Side-chain replacements in a minibinder against a DUF222 protein

The target was a DUF222 domain-containing protein from Actinomycetospora, possibly a single domain of it.

Target sequence: MSERGVGVVERELLDRARDAEIARRRDHYRRLELVAELDRQGVAACTGDRGVDRLLQVQWNLDKAQVQRLVDEAADLIARRSLQGEPLPPRLPCAAAVAAEGAIGPEHIVVIRRTMARLDRVDGLDPEDWVEAERSLAEQAVLLPPAALTKYAAAVLARLDPDGVAPPEGEDRCDELHVVRRRDGRLDFK

Starting binder sequence: QEEEEEERARLRAALESAARFLRRFGNPEKVEKFMKNYEPFFDGKDPRSSEEVLDDFAEAAADLLV

The structures and binding effects described here were computed rather than measured, and however plausible, they remain predictions.

Variant 1. The replacement A14->V altered a residue in the binder's first helix that lay against target L143 and hydrogen-bonded through its backbone to target Q140. With valine there, the modelled complex seemed about as tightly bound as the starting design, which remained the incumbent, or best design so far. Valine kept both contacts and also reached target L144. The two leucines apparently accommodated a slightly larger nonpolar group without rewarding it.

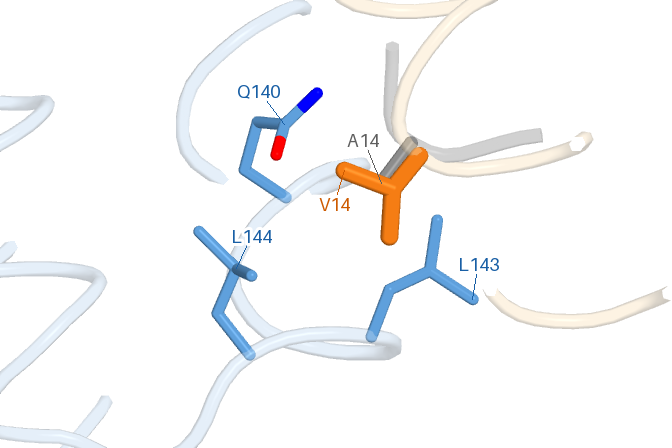
Binder A14->V beside target Q140, L143 and L144, with the old side chain gray, the new one orange and target residues blue. Only one of the repeated predictions is pictured each time, with dashes for its possible hydrogen bonds; the text goes by what most predictions agree on, which may be fewer bonds.

Variant 2. A14->M/S17->H changed the same alanine together with binder S17, which had hydrogen-bonded to target E139 and Q140. Modelling suggested poorer binding, and the incumbent stayed. The variant could not be placed reliably on the target. Two larger side chains one turn apart may have crowded a close approach between helices, although neither could be blamed alone.

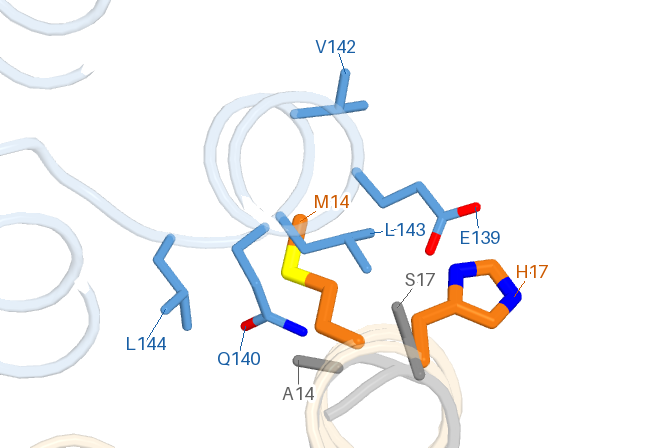
Binder A14->M/S17->H, laid onto the earlier design's pose, near target E139, Q140, L143 and L144.

Variant 3. E3->T replaced a glutamate near the binder's N-terminus that only grazed target R11. All told, the variant was predicted to bind more strongly, and it became the incumbent. Threonine made no lasting contact with the target, and binder L54 lost its contact with target L144. These changes did not explain the gain.

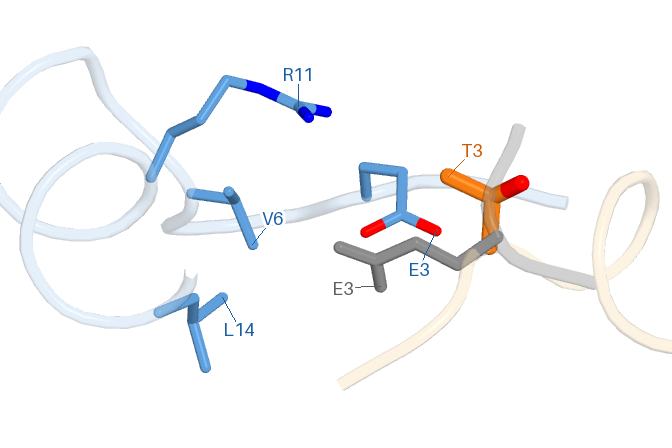
Binder E3->T near the target's E3, V6, R11 and L14.

Variant 4. A13->S/A18->V/D55->T altered three binder contacts: A13 had rested on target L143, A18 on target Y152, and D55 had formed a salt bridge with target K151. With these replacements, the computed complex seemed more loosely bound, and none was kept. No dependable binding arrangement emerged. A hydroxyl beside leucine, a branched side chain against tyrosine and the removal of a charge were all possible costs, but they could not be separated.

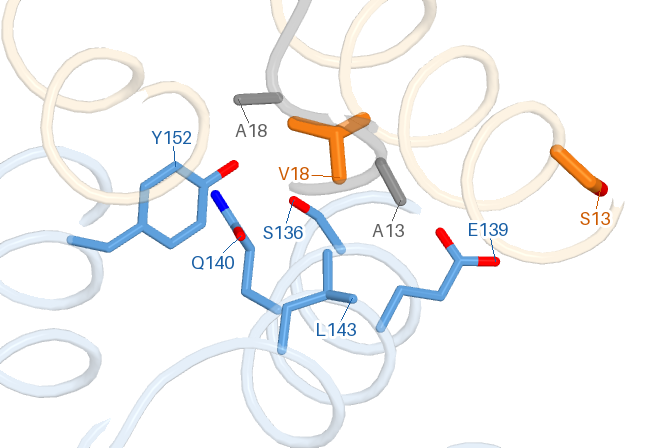
Binder A18->V and A13->S with target S136, E139, Q140, L143 and Y152.

Variant 5. A14->S added a hydroxyl to the binder alanine that sat against target L143 and Q140. The calculation pointed to poorer binding, so alanine was retained. The variant's position on the target was uncertain. Since the bulkier valine had been tolerated, polarity was a likelier cause than size: a hydroxyl pressed against leucine gives up water without receiving a hydrogen bond from that side chain.

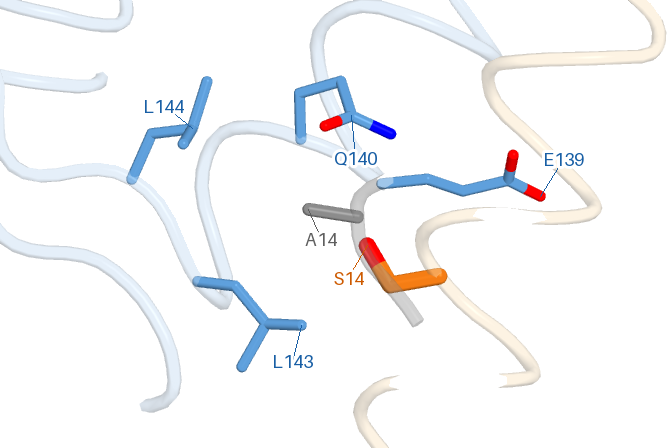
Binder A14->S among target E139, Q140, L143 and L144.

Variant 6. A13->Q/Y38->F/A61->F involved all three binder helices. A13 had touched target L143, Y38 had no steady partner on the target, and A61, in the third helix, only just reached target Y152 and A155. Overall, the variant was expected to bind more strongly, and all three replacements entered the incumbent. Q13 still met L143 and F38 stayed out of the interface, while F61 settled against target Y152, A155 and V156. Binder F21 lost contact with target A133. Filling a largely nonpolar patch with an aromatic ring was the most plausible source of the gain, though no variant isolated it.

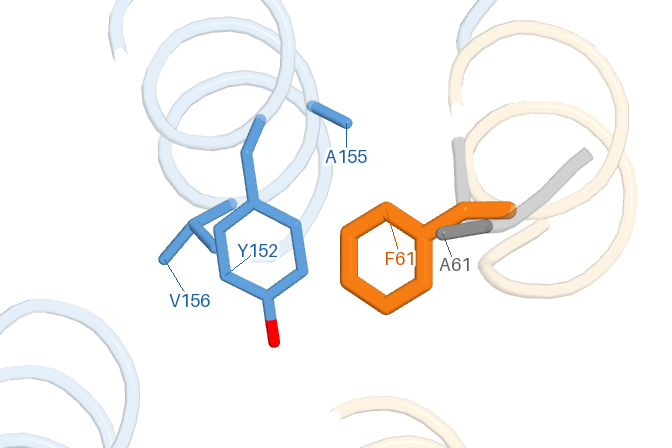
Binder A61->F with target Y152, A155 and V156.

Variant 7. F21->N/F57->L/F61->I exchanged three binder phenylalanines. F21 had contacted target E132, S136 and V156, F57 had leaned on target Y152, and F61 had covered target Y152, A155 and V156. With the three exchanges, the predicted complex seemed far more loosely bound, and the incumbent stood. No trustworthy pose was found. The rings probably formed a hydrophobic core around Y152 and V156 that a polar amide and two smaller aliphatic groups could not reproduce.

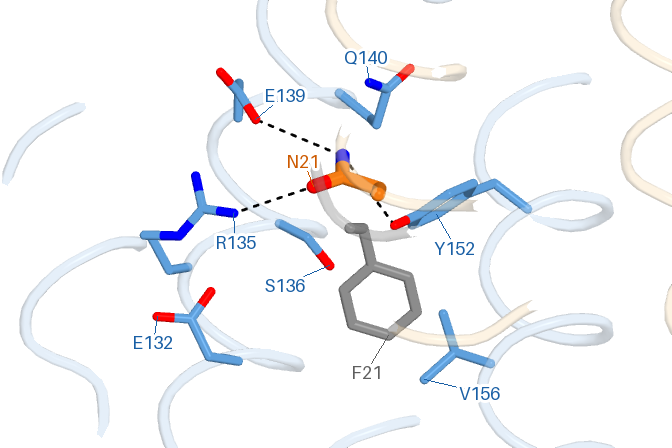
Binder F21->N with target E132, S136, Y152, V156 and neighboring residues.

Variant 8. A58->L enlarged a residue in the binder's third helix that had touched only target K151. Modelling suggested much better binding, and the variant took over as incumbent. Leucine bridged target A148, K151 and Y152. Binder L54 also reached A148, and binder F25 took up a contact with target E132 as F21 relinquished it. The salt bridge from binder D55 to K151 disappeared, as did a hydrogen bond from binder R10 to the backbone of target L143. Burying more nonpolar surface, presumably including the hydrocarbon stem of the lysine, evidently outweighed those polar losses.

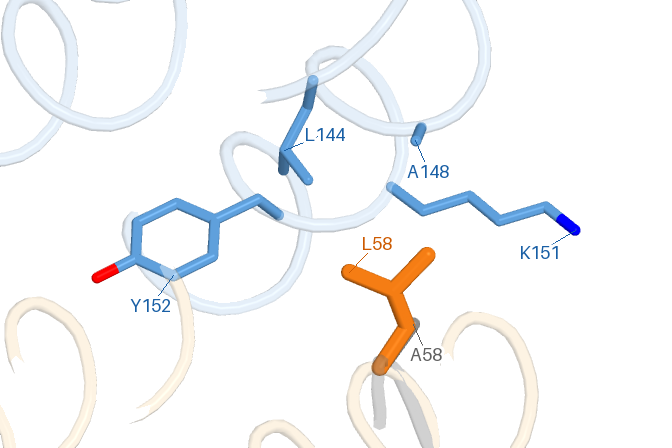
Binder A58->L among target L144, A148, K151 and Y152.

Variant 9. L58->I moved the branch point of the binder side chain lying across target A148, K151 and Y152. On balance, the variant was predicted to bind much as before, and leucine stayed. Isoleucine kept K151 and Y152 but missed A148, while binder L54 gained a contact with target P145. The site appeared to depend more on nonpolar bulk than on exact shape.

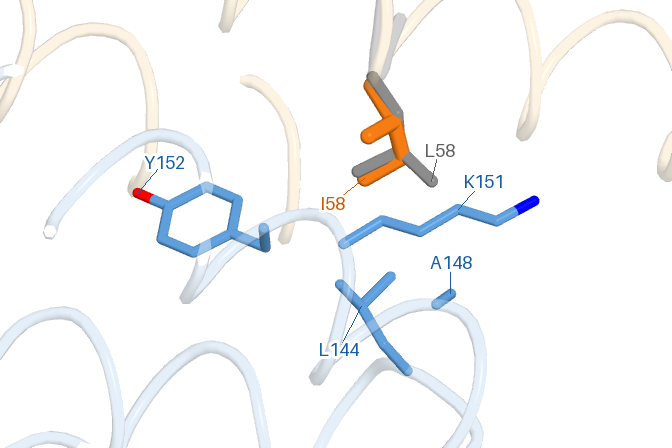
Binder L58->I among target L144, A148, K151 and Y152.

Variant 10. F57->P/F61->I/L65->M ran along the binder's third helix. F57 had met target L144 and Y152, F61 had met target Y152, A155 and V156, and L65 had met target A155 and R159. With this set, the modelled complex seemed much more loosely bound, and the incumbent was unchanged. The binder shifted on the target. P57 made no stable contact, I61 retained only Y152, and M65 touched Y152 and A155 with a backbone hydrogen bond to R159. Some earlier contacts of the first helix returned, but binder L54 left target A148 and binder F25 left target E132. The loss of two rings, together with proline's tendency to disrupt a helix, probably undermined the fit.

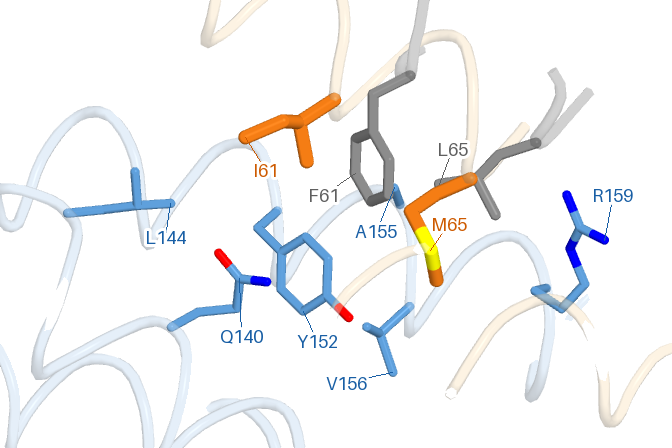
Binder L65->M and F61->I near target Y152, A155, V156 and R159, with the old binder laid onto the new pose.

Variant 11. A14->E/L65->F replaced the binder alanine next to target Q140 and L143 and the binder leucine next to target A155 and R159. The calculation indicated far poorer binding, and neither replacement was adopted. The binding arrangement could not be established. A carboxylate against leucine would be costly, consistent with the result for serine at position 14, but the phenylalanine may also have contributed.

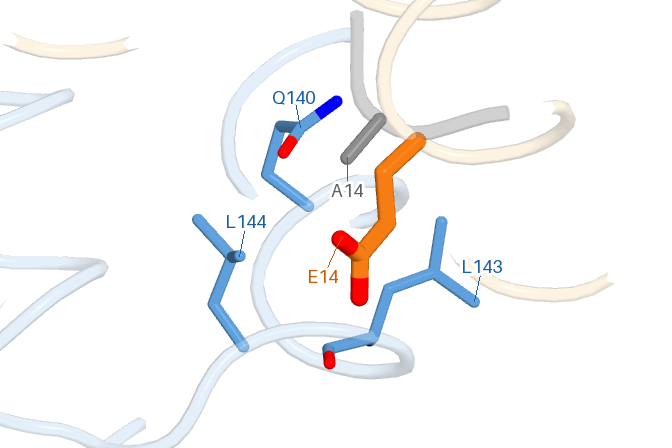
Binder A14->E beside target Q140, L143 and L144.

Variant 12. R10->N shortened and neutralized a binder residue resting on target L143. All told, the variant was expected to bind about equally well, and arginine remained. Asparagine still touched L143, while binder S17 drew against target E139 and binder A18 against target Y152. Neither length nor positive charge seemed essential at position 10.

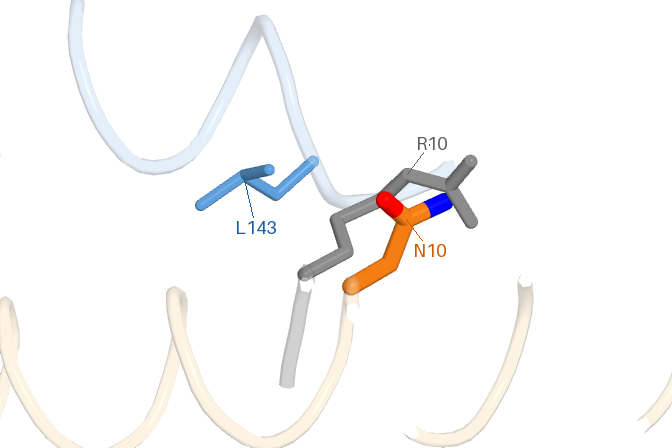
Binder R10->N next to target L143.

Variant 13. R10->K/F21->L/F61->Y changed binder residues that had contacted, respectively, target L143, target S136 and V156, and target Y152, A155 and V156. With these replacements, the computed complex seemed more loosely bound, so the incumbent held. K10 scarcely reached L143, L21 lay against target E132 and S136, and Y61 touched Y152 and A155 while hydrogen-bonding to Y152. Both 21 and 61 lost V156, and binder F57 lost target L144. The new hydrogen bond and a salt bridge from binder R24 to target D126 apparently could not compensate for the thinner nonpolar packing, although the individual effects were unresolved.

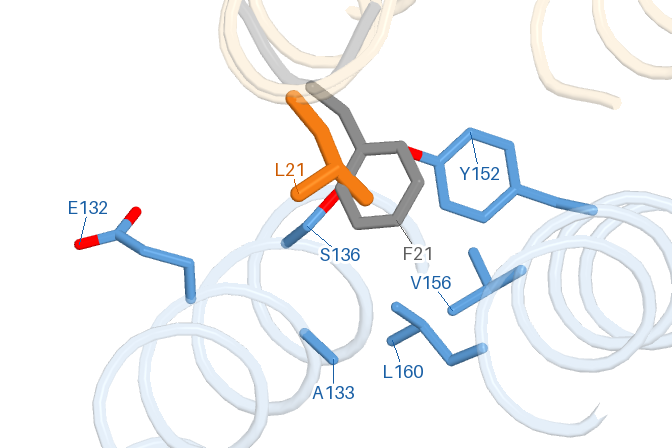
Binder F21->L with target E132, S136, Y152, V156 and neighboring residues.

Variant 14. N37->R/L65->A altered a residue of the binder's second helix with no regular target contact, and a leucine that lay against target A155 and R159. Modelling suggested better binding, and both replacements passed into the incumbent. R37 likewise found no steady partner, and A65 only brushed A155 and R159. Binder F21 exchanged its contact with target S136 for one with R159. The smaller residue may have let R159 approach that ring, but the added arginine could also have mattered on this acidic binder.

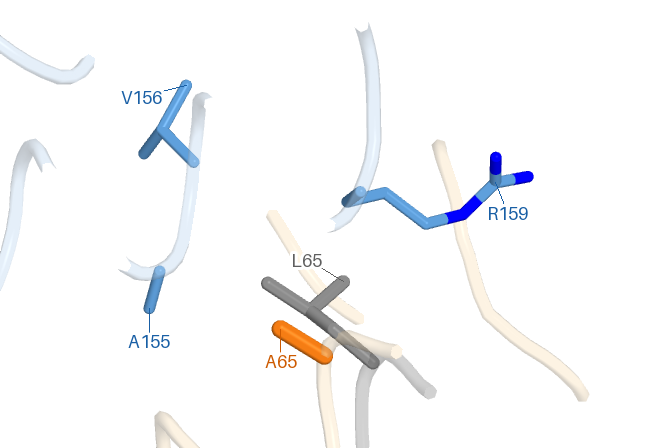
Binder L65->A near target A155, V156 and R159.

Variant 15. E2->A removed a binder glutamate that formed a salt bridge with target R11. Overall, the variant was predicted to bind about as strongly, and glutamate was kept. Alanine hardly touched R11. The ion pair probably contributed little, as is common at a helix end where water competes for both charges.

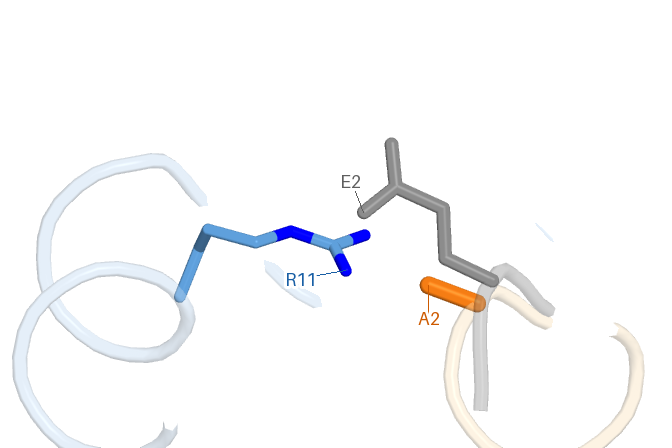
Binder E2->A opposite target R11.

Variant 16. S17->N/R20->K/A65->L changed binder S17, which hydrogen-bonded to target E139 and Q140, binder R20, which paired with E139, and binder A65, which skimmed target A155 and R159. With all three, the modelled complex seemed just as tightly bound, and the incumbent remained. N17 touched E139 without serine's hydrogen bonds, and K20 kept the salt bridge but sat near the like charge of target R135. L65 regained A155 and R159, binder F21 moved from R159 back to target S136, and binder A14 reached target L144. Gains and losses may have cancelled, so leucine at 65 could not be judged harmful in itself.

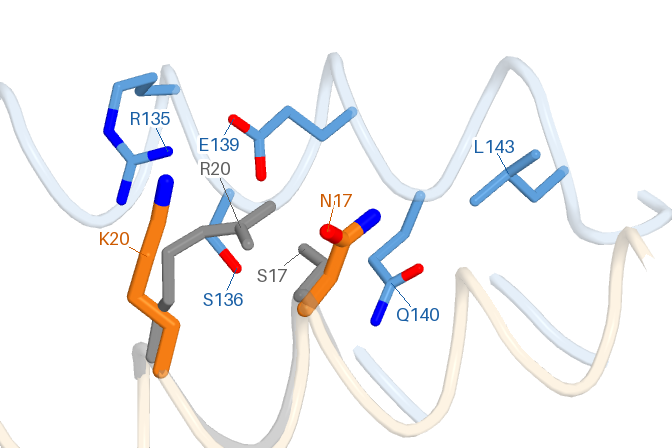
Binder S17->N and R20->K with target R135, S136, E139, Q140 and L143.

The best design overall was variant 14, which carried E3->T/A13->Q/N37->R/Y38->F/A58->L/A61->F/L65->A. It was predicted to bind far better than the starting design, with a confidently modelled interface.

Final binder sequence: QETEEEERARLRQALESAARFLRRFGNPEKVEKFMKRFEPFFDGKDPRSSEEVLDDFLEAFADLAV

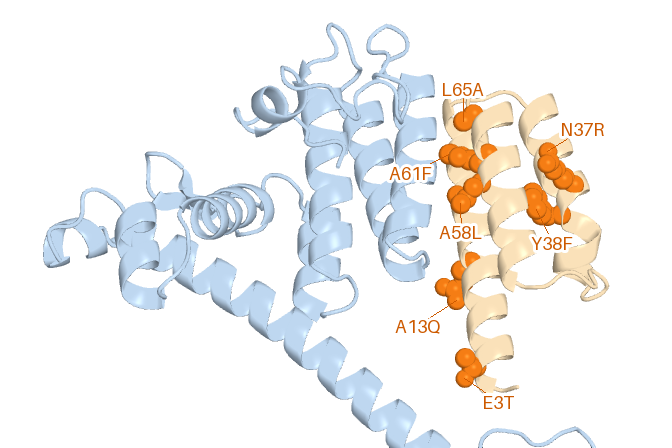
The whole final complex, with the target pale blue, the binder pale orange and side chains that differ from the start as orange spheres.

The predictions favored a binder whose first and third helices covered the target's nonpolar surface from L143 to L160. The clearest preference was for leucine or isoleucine at binder position 58, against target K151 and Y152. Phenylalanines at binder 21, 57 and 61 surrounded target Y152 and V156, and every variant that replaced any of them fared worse, though always with several replacements at once. Binder F25 and L54, never varied, extended the contact to target L160 and A148. Binder position 14, facing target L143, called for a small nonpolar residue, either alanine or valine.

Polar partners lined the target's acidic stretch, with binder R24 at E128 and D129, binder R20 at E139, and binder S17 at E139 and Q140, although their separate worth was not established. Binder positions 2 and 10 tolerated change, and 65 accommodated alanine or leucine depending on its companions. The predictions argued against polar or long side chains at 14, proline within the third helix, and trading the aromatic packing for additional hydrogen bonds or salt bridges.